The target was a DUF695 domain-containing protein from Methylobacterium.

Target sequence: MAFVCTVSQGAFRVQVFQAGVSGIAIINIGHDDAEPLNYSAAVGLDVLPGGLSELYFHIVEADGATGGEHLFWSGKDTGFIVNPEDREATLVSVLTGLKGLLSMIGPDEFVWFTYDERLPKKALLKFQAIRQTIERCGYAVMSTRASAGRKAWKAMRLPSAAIDIEEAEANPIDLRE

Starting minibinder sequence: MSVEEELRRLTARLRRIDEENDDDVLNDDFFRRVFEELRRLRRRAKSSEEMFLYYKARRRAFRLYKRAGYDGDL

Predicted structure:
């Protein structure tokens, strides 16, 4: 039984389900070649009890025979699913889903959590790619000290629509001086 | 009862169990019933809101599933 990646060719579909200020992006990433198992990446935003939105990621394993679905939370949980050669394309599809989710929901701020244990280099690069994508969506990203074995990350929307008073006033005076 | 109402009720029930920390409830029969209910609701869900609520309920069900020891490192 082997995972067959469907996003390796760069053709994939992002499906976003919005519910007010919450939502989830679903991206089919592959299937098993022997069992009726389909795999999708999920990127979600939902409101925590304190009112702040949480960004989260997982993989959905859908069983076509039973209609059941299993969830896998982390890269350790998913290493047996996605072959090493397909992981970059899978990451690109997840980042595309993240961009689609943030574009559709448009939260002013949100948080996400990672384990605070020392991670392999490639896991750190994956987190950096997520951060860069969020920043390209118009957010400032910061991290806080971990507690209870987790590191918290926060994204805050940058002021992007502020009137450029210097430009609008035809600031002809070159401030290089 | 609408799909939305059923999903919200299921999520609220799962949240209460999580908050009460009552592990005696978390057994094979409980999860079989919860996941069967989720499958039925998945088939009925049509709108974006219903689909999100389905995934929200499922995520919370799986959190309890892992807490009960069904999600080992393999």
């Amino acid at each position: 039984m082997a995972f067959v990646c469907t996003v390796s060719q760069g053709a994939f579909r992002v499906q976003v389900f919005q519910a007010g200020v919450s939502g989830i992006a679903i991206i089919n990433i592959g299937h098993d070649d022997a069992e009726p198992l389909n795999y999708s990446a999920a990127v979600g935003l939902d409101v925590l009890p304190g009112g702040l939105s949480e960004l989260y990621f997982h993989i959905v394993e859908a069983d076509g025979a039973t209609g059941g679905e299993h969830l896998f939370w982390s890269g350790k949980d998913t290493g047996f699913i996605v072959n090493p050669e397909d992981r970059e394309a899978t990451l690109v599809s997840v980042l595309t889903g993240l961009k689609g989710l943030l574009s559709m929901i448009g939260p002013d701020e949100f948080v996400w959590f990672t384990y605070d244990e020392r991670l392999p280099k490639k896991a750190l690069l994956k987190f950096q790619a997520i951060r860069q994508t969020i920043e390209r969506c118009g957010y400032a990203v910061m991290s806080t000290r971990a507690s209870a074995g987790r590191k918290a990350w926060k994204a805050m929307r940058l002021p992007s629509a502020a009137i450029d008073i210097e430009e609008a006033e035809a600031n002809p005076i070159d401030l290089r001086e | 009862m609408s799909v939305e109402e059923e999903l919200r009720r299921l999520t609220a029930r799962l949240r209460r169990i999580d908050e009460e920390n009552d592990d005696d409830v978390l057994n094979d029969d409980f999860f079989r019933r919860v996941f069967e209910e989720l499958r039925r609701l998945r088939r009925r869900a049509k709108s974006s809101e219903e689909m999100f609520l389905y995934y929200k309920a499922r995520r919370r069900a799986f959190r309890l599933y892992k807490r009960a020891g069904y999600d080992g490192d393999l």

All structures and binding outcomes described here are computed predictions, not measurements.

## Step 1: position 66

The mutation p.Lys66Tyr was predicted to roughly match the starting design. Lys66, on the binder's third helix, had no stable partner, whereas the tyrosine lay against target Trp73 and hydrogen-bonded to target His70 and the Leu71 backbone. These additions brought no evident benefit, and the mutation was dropped.

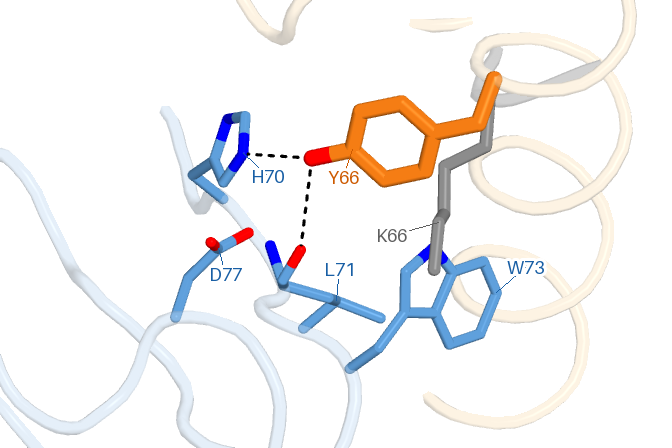
The p.Lys66Tyr site near target His70, Leu71 and Trp73, with the old side chain gray, the new one orange and target residues blue. In every panel, a dashed line is a polar contact in that particular model; a bond that most other predictions lack is treated as absent in the text.

## Step 2: positions 52 and 59

With p.Phe52Val/p.Arg59Met, the binder was expected to bind far less tightly, and the pair was rejected. On helix 3, Phe52 had covered target Ala19, Ser22, Gly23, Ile24 and Asp46, while Arg59 had formed a salt bridge with target Glu54 and rested on Tyr56 and Trp73. The variant could not be placed reliably. Lost bulk, lost charge or both may have been responsible.

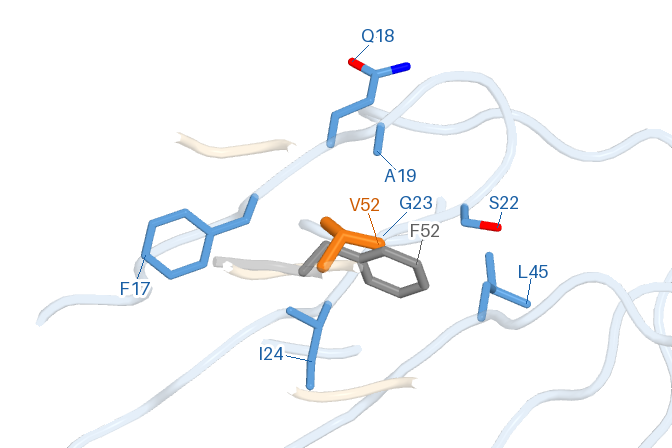
The p.Phe52Val site with target Phe17, Ala19, Ser22, Gly23 and Ile24.

## Step 3: positions 49 and 58

In the model, p.Glu49Asp/p.Arg58Lys greatly impaired recognition of the target, and it was discarded. Both mutations preserved charge on helix 3. Asp49 still touched target Ala19, and Lys58 kept the salt bridge to target Glu69 and reached Leu71, but lost arginine's hydrogen bond to the Glu69 backbone. That bond may have mattered, although the mutations were not tested separately.

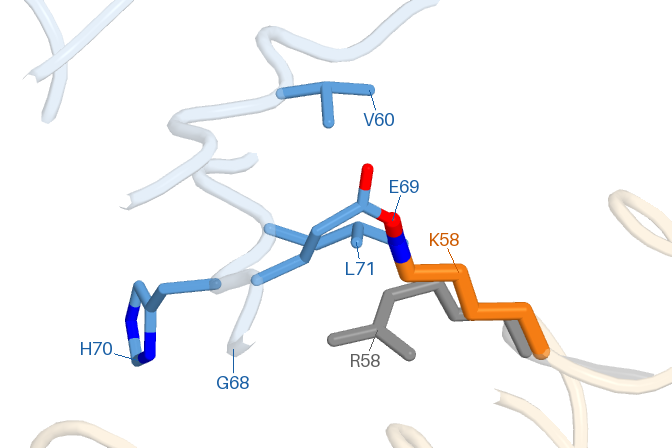
The p.Arg58Lys site with target Val60, Glu69 and Leu71.

## Step 4: position 59

The predicted effect of p.Arg59Glu was strongly negative, so arginine stayed. No dependable model of the complex emerged. The mutation put a negative charge where the binder had paired with target Glu54, probably turning attraction into repulsion, and removed the flat guanidinium group that suits aromatic neighbors such as target Tyr56 and Trp73.

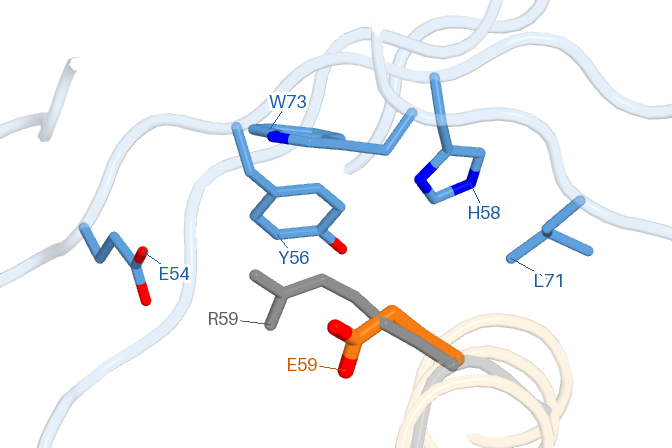
The p.Arg59Glu site with target Glu54, Tyr56 and Trp73.

## Step 5: position 73

Predicted binding after p.Asp73Arg was stronger, making this the best design so far. Asp73, in the binder's C-terminal loop, had made no lasting contact. Arginine formed salt bridges with target Glu61 and Asp63 and lay along Gly68 and Glu69, so the gain plausibly came from offering a long, positive side chain to an acidic patch. Binder Glu49 also gained a backbone hydrogen bond with target Gln18.

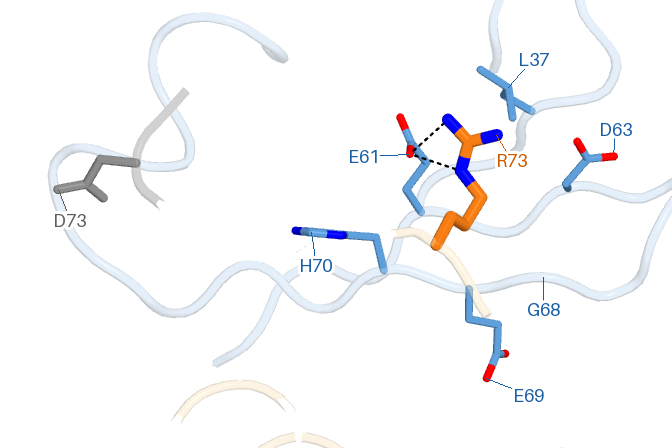
The p.Asp73Arg site with target Glu61, Asp63, Gly68 and Glu69, the old binder overlaid on the new pose.

## Step 6: positions 62 and 73

The pair p.Phe62Trp/p.Arg73Glu was predicted to fall far short of the best design so far and was not kept. On helix 3, Trp62 retained phenylalanine's contacts with target Glu69, His70 and Leu71 and added Trp73. Glu73, however, lost both salt bridges, and binder Leu74 lost its backbone bond to target Glu69. Charge reversal was the likelier cause, consistent with step 5, though the tryptophan could have contributed.

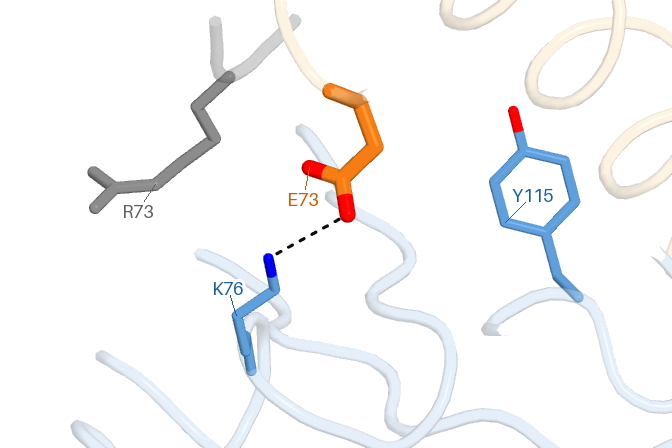
The p.Arg73Glu site with target Lys76 and Tyr115, the old binder overlaid on the new pose.

## Step 7: position 72

With p.Gly72Ser, the binder was expected to bind about as tightly, and glycine was retained. This loop residue had only grazed target Glu69 and His70, and serine found no regular partner. Neighboring Arg73 and Leu74 lost contacts around target Glu69, while binder Lys66 gained a salt bridge with target Asp77, so the changes may have offset one another.

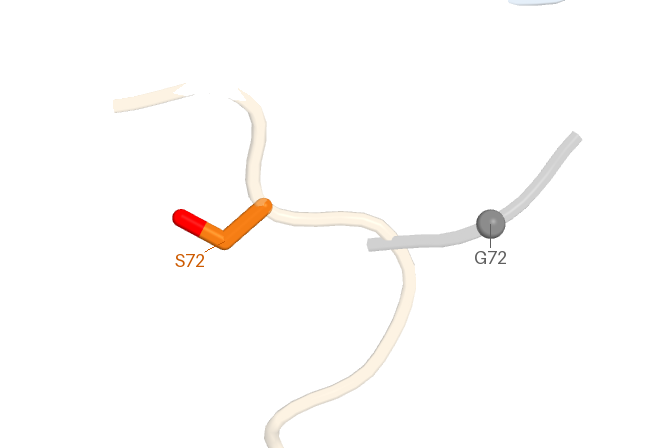
The p.Gly72Ser site, the old binder overlaid on the new pose, with no target residue near enough to draw.

## Step 8: positions 52 and 74

According to the model, p.Phe52Ile/p.Leu74Asn impaired recognition, and it was rejected. Ile52 stayed near target Phe17 and Ala19 but no longer reached Ile24 or Asp46. In the loop, Asn74 hydrogen-bonded to target His70, replacing leucine's backbone bond with Glu69. Either change could have loosened the fit.

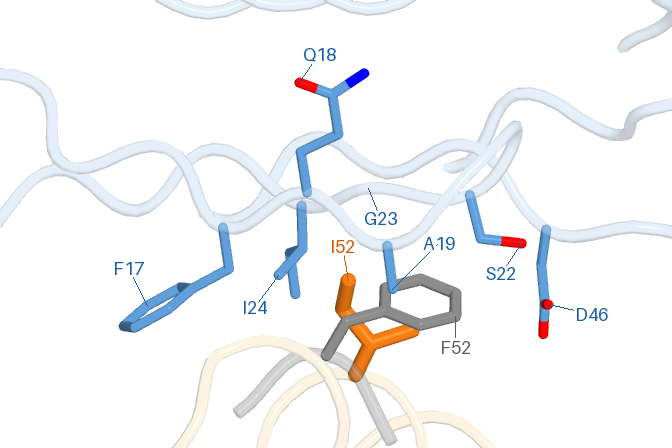
The p.Phe52Ile site with target Phe17, Ala19, Ile24 and Asp46.

## Step 9: position 55

The computed effect of p.Tyr55Phe was essentially neutral, and tyrosine remained. Both rings, projecting from helix 3, sat against target Phe17, Ile24 and Ile26. This nonpolar patch apparently had little use for the hydroxyl group.

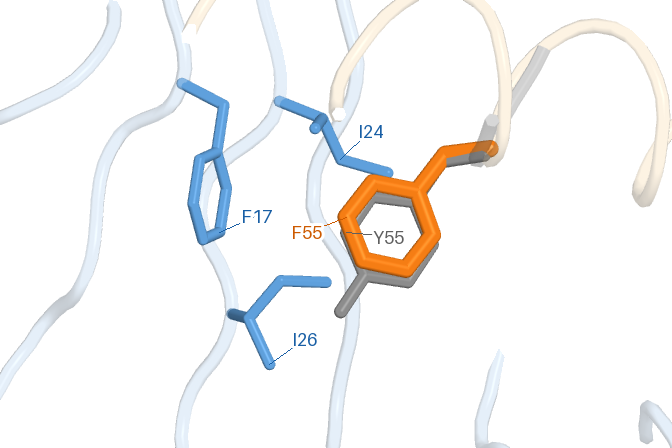
The p.Tyr55Phe site with target Phe17, Ile24 and Ile26.

## Step 10: position 56

Modeled binding after p.Lys56Arg was stronger, and the variant became the best design so far. Either side chain on helix 3 formed a salt bridge with target Asp46. Arginine can engage a carboxylate through two hydrogen bonds, which may have helped, but the contacts did not establish this. Binder Ser48 also exchanged its contact with target Phe17 for a hydrogen bond to the Gln18 backbone.

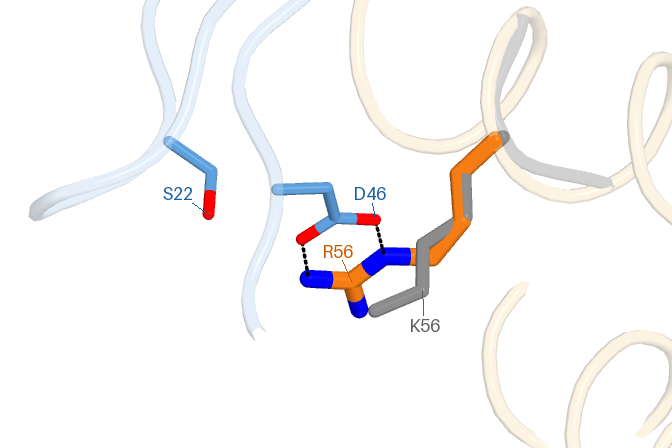
The p.Lys56Arg site with target Ser22 and Asp46.

## Step 11: position 55

Repeated with Arg56 present, p.Tyr55Phe was predicted to perform on a par with the best design so far and was not adopted. Contacts with target Phe17, Ile24 and Ile26 were unchanged, again suggesting that the hydroxyl was dispensable.

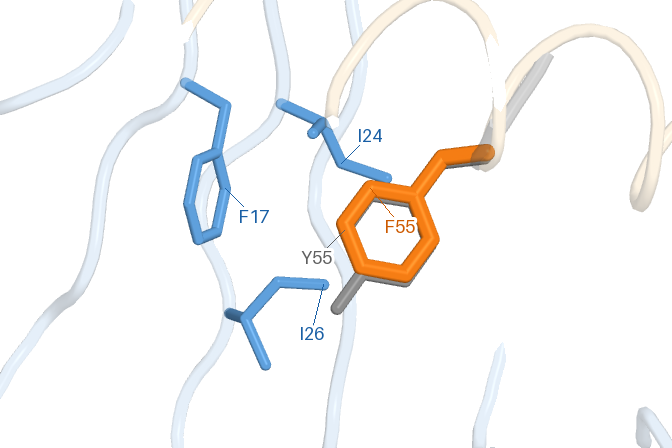
The p.Tyr55Phe site beside target Phe17, Ile24 and Ile26.

## Step 12: positions 48 and 52

With p.Ser48Asp/p.Phe52Trp, the binder was expected to bind much less tightly, and both mutations were discarded. Asp48, early in helix 3, gave up serine's bond to the target Gln18 backbone and lay against Phe17, a poor partner for a charge. Trp52 lost target Phe17, and the salt bridge to target Asp46 passed from binder Arg56 to Arg60. The larger ring may have shifted the helix, but its role was not isolated.

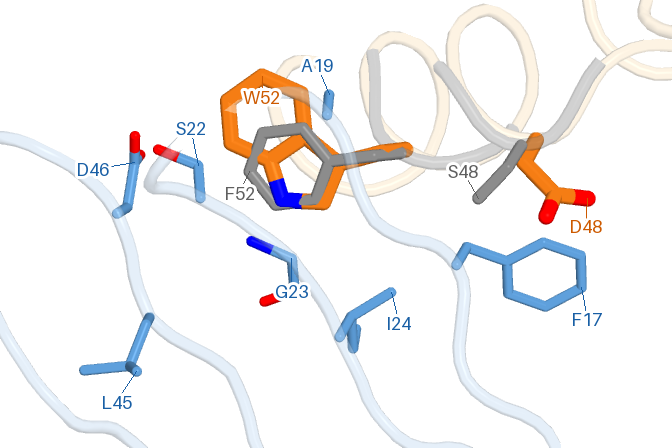
The p.Ser48Asp/p.Phe52Trp sites with target Phe17, Ala19, Ile24 and Asp46.

## Step 13: positions 52 and 74

In the prediction, p.Phe52His/p.Leu74Phe severely impaired recognition, and it was set aside. The binder's placement was too uncertain to assign contacts. A smaller, polar ring probably suited the surface around target Phe17 and Ile24 poorly, although the bulkier Phe74 could also have disturbed the backbone bond to target Glu69.

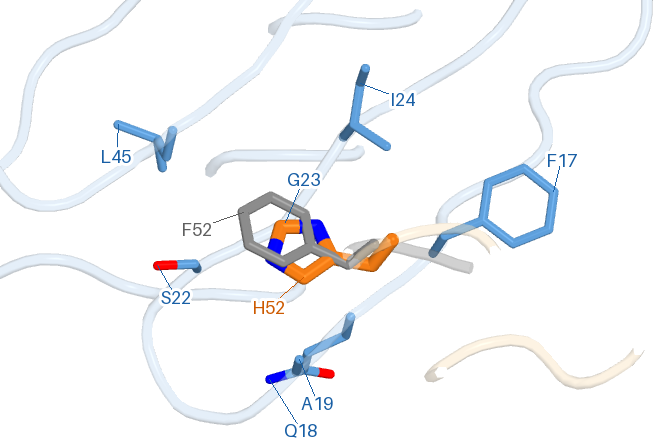
The p.Phe52His site with target Phe17, Ala19, Gly23 and Ile24.

## Step 14: positions 66 and 74

The predicted effect of p.Lys66Tyr/p.Leu74Val was positive, and the variant became the best design so far. Lys66 had by now been touching target Trp73; tyrosine instead lay against His70 and Leu71 and hydrogen-bonded to the Leu71 backbone. Val74 preserved the backbone bond to target Glu69. Since tyrosine alone had been neutral in the starting design and valine was never tested alone, neither could be credited individually.

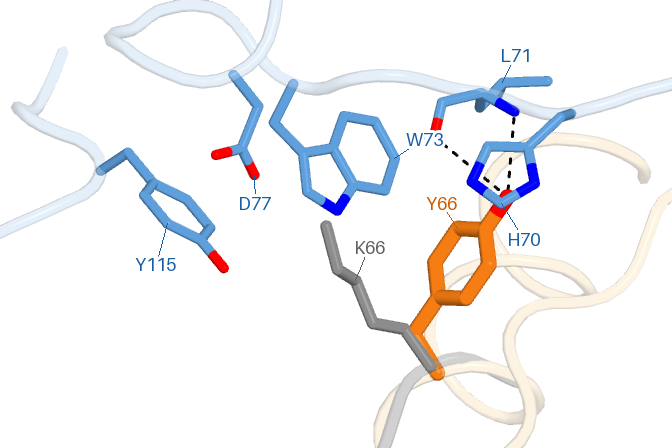
The p.Lys66Tyr site with target His70, Leu71 and Trp73.

## Step 15: position 66

Computed binding after p.Tyr66Arg was about the same, so tyrosine stayed. Arginine abandoned target His70 and Leu71 for contact with Trp73 and a salt bridge with Asp77. The position apparently accepted either set of partners.

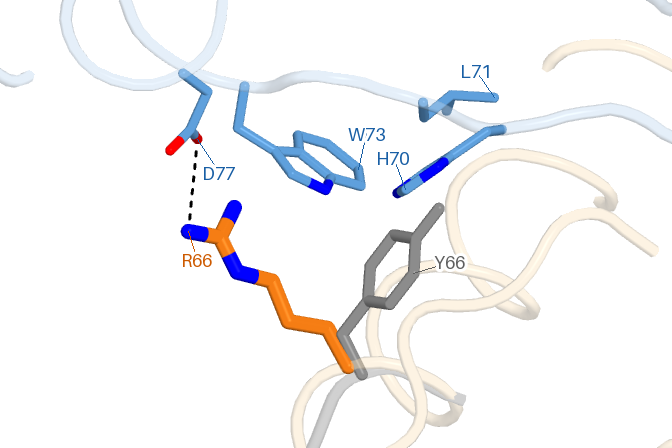
The p.Tyr66Arg site with target His70, Leu71, Trp73 and Asp77.

## Step 16: position 71

The mutation p.Asp71His was predicted to roughly equal the best design so far and was not carried forward. Both loop residues hydrogen-bonded to target His70 through their own backbone, which probably explained why the side chain mattered little.

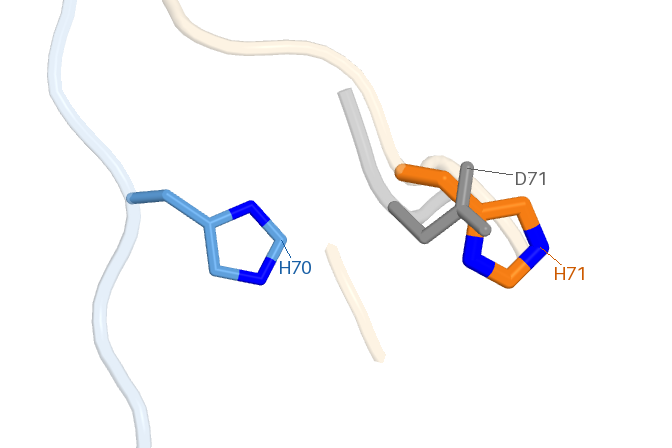
The p.Asp71His site with target His70.

## Step 17: position 52

With p.Phe52Ile alone, the binder was expected to bind less tightly, and phenylalanine was kept. As in step 8, isoleucine failed to reach target Ile24 and Asp46; binder Ser48 also lost its bond to the target Gln18 backbone. The branched side chain seemed unable to cover the surface spanned by the flat ring.

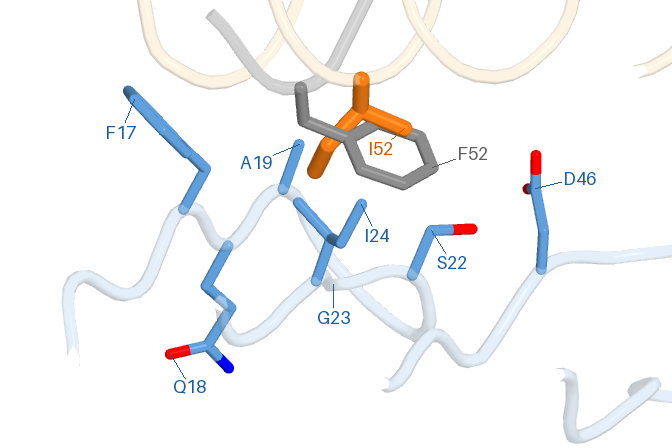
The p.Phe52Ile site beside target Phe17, Ala19, Ile24 and Asp46.

## The resulting design and the target's preferences

The best design overall carried p.Lys56Arg/p.Lys66Tyr/p.Asp73Arg/p.Leu74Val. It had a confidently modeled interface and was predicted to bind far better than the starting design.

Final sequence: MSVEEELRRLTARLRRIDEENDDDVLNDDFFRRVFEELRRLRRRAKSSEEMFLYYRARRRAFRLYYRAGYDGRV

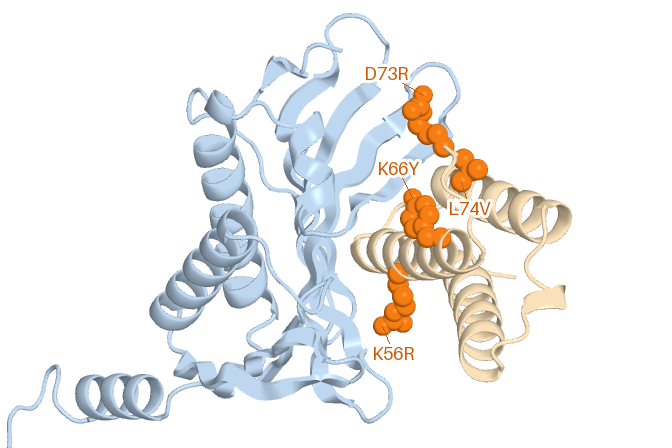
The final complex, with the target pale blue, the binder pale orange and side chains differing from the start as orange spheres.

The predictions favored a helix and loop that met the target's strands with aromatic rings at nonpolar patches and arginines at acidic ones. Around target Phe17 and Ile24, binder position 52 did best as phenylalanine, while position 55 accepted tyrosine or phenylalanine. Arginine was favored at binder position 56 for target Asp46, at 59 for Glu54, and at 73 for Glu61 and Asp63. Binder Arg58, paired with target Glu69, and Phe62, against target Leu71, also carried the interface, but were changed only in unfavorable pairs. Position 66 was permissive, and positions 71 and 74 bonded through their backbones. The predictions argued chiefly against replacing the binder's Phe52 and against acidic side chains at its positions 59 and 73.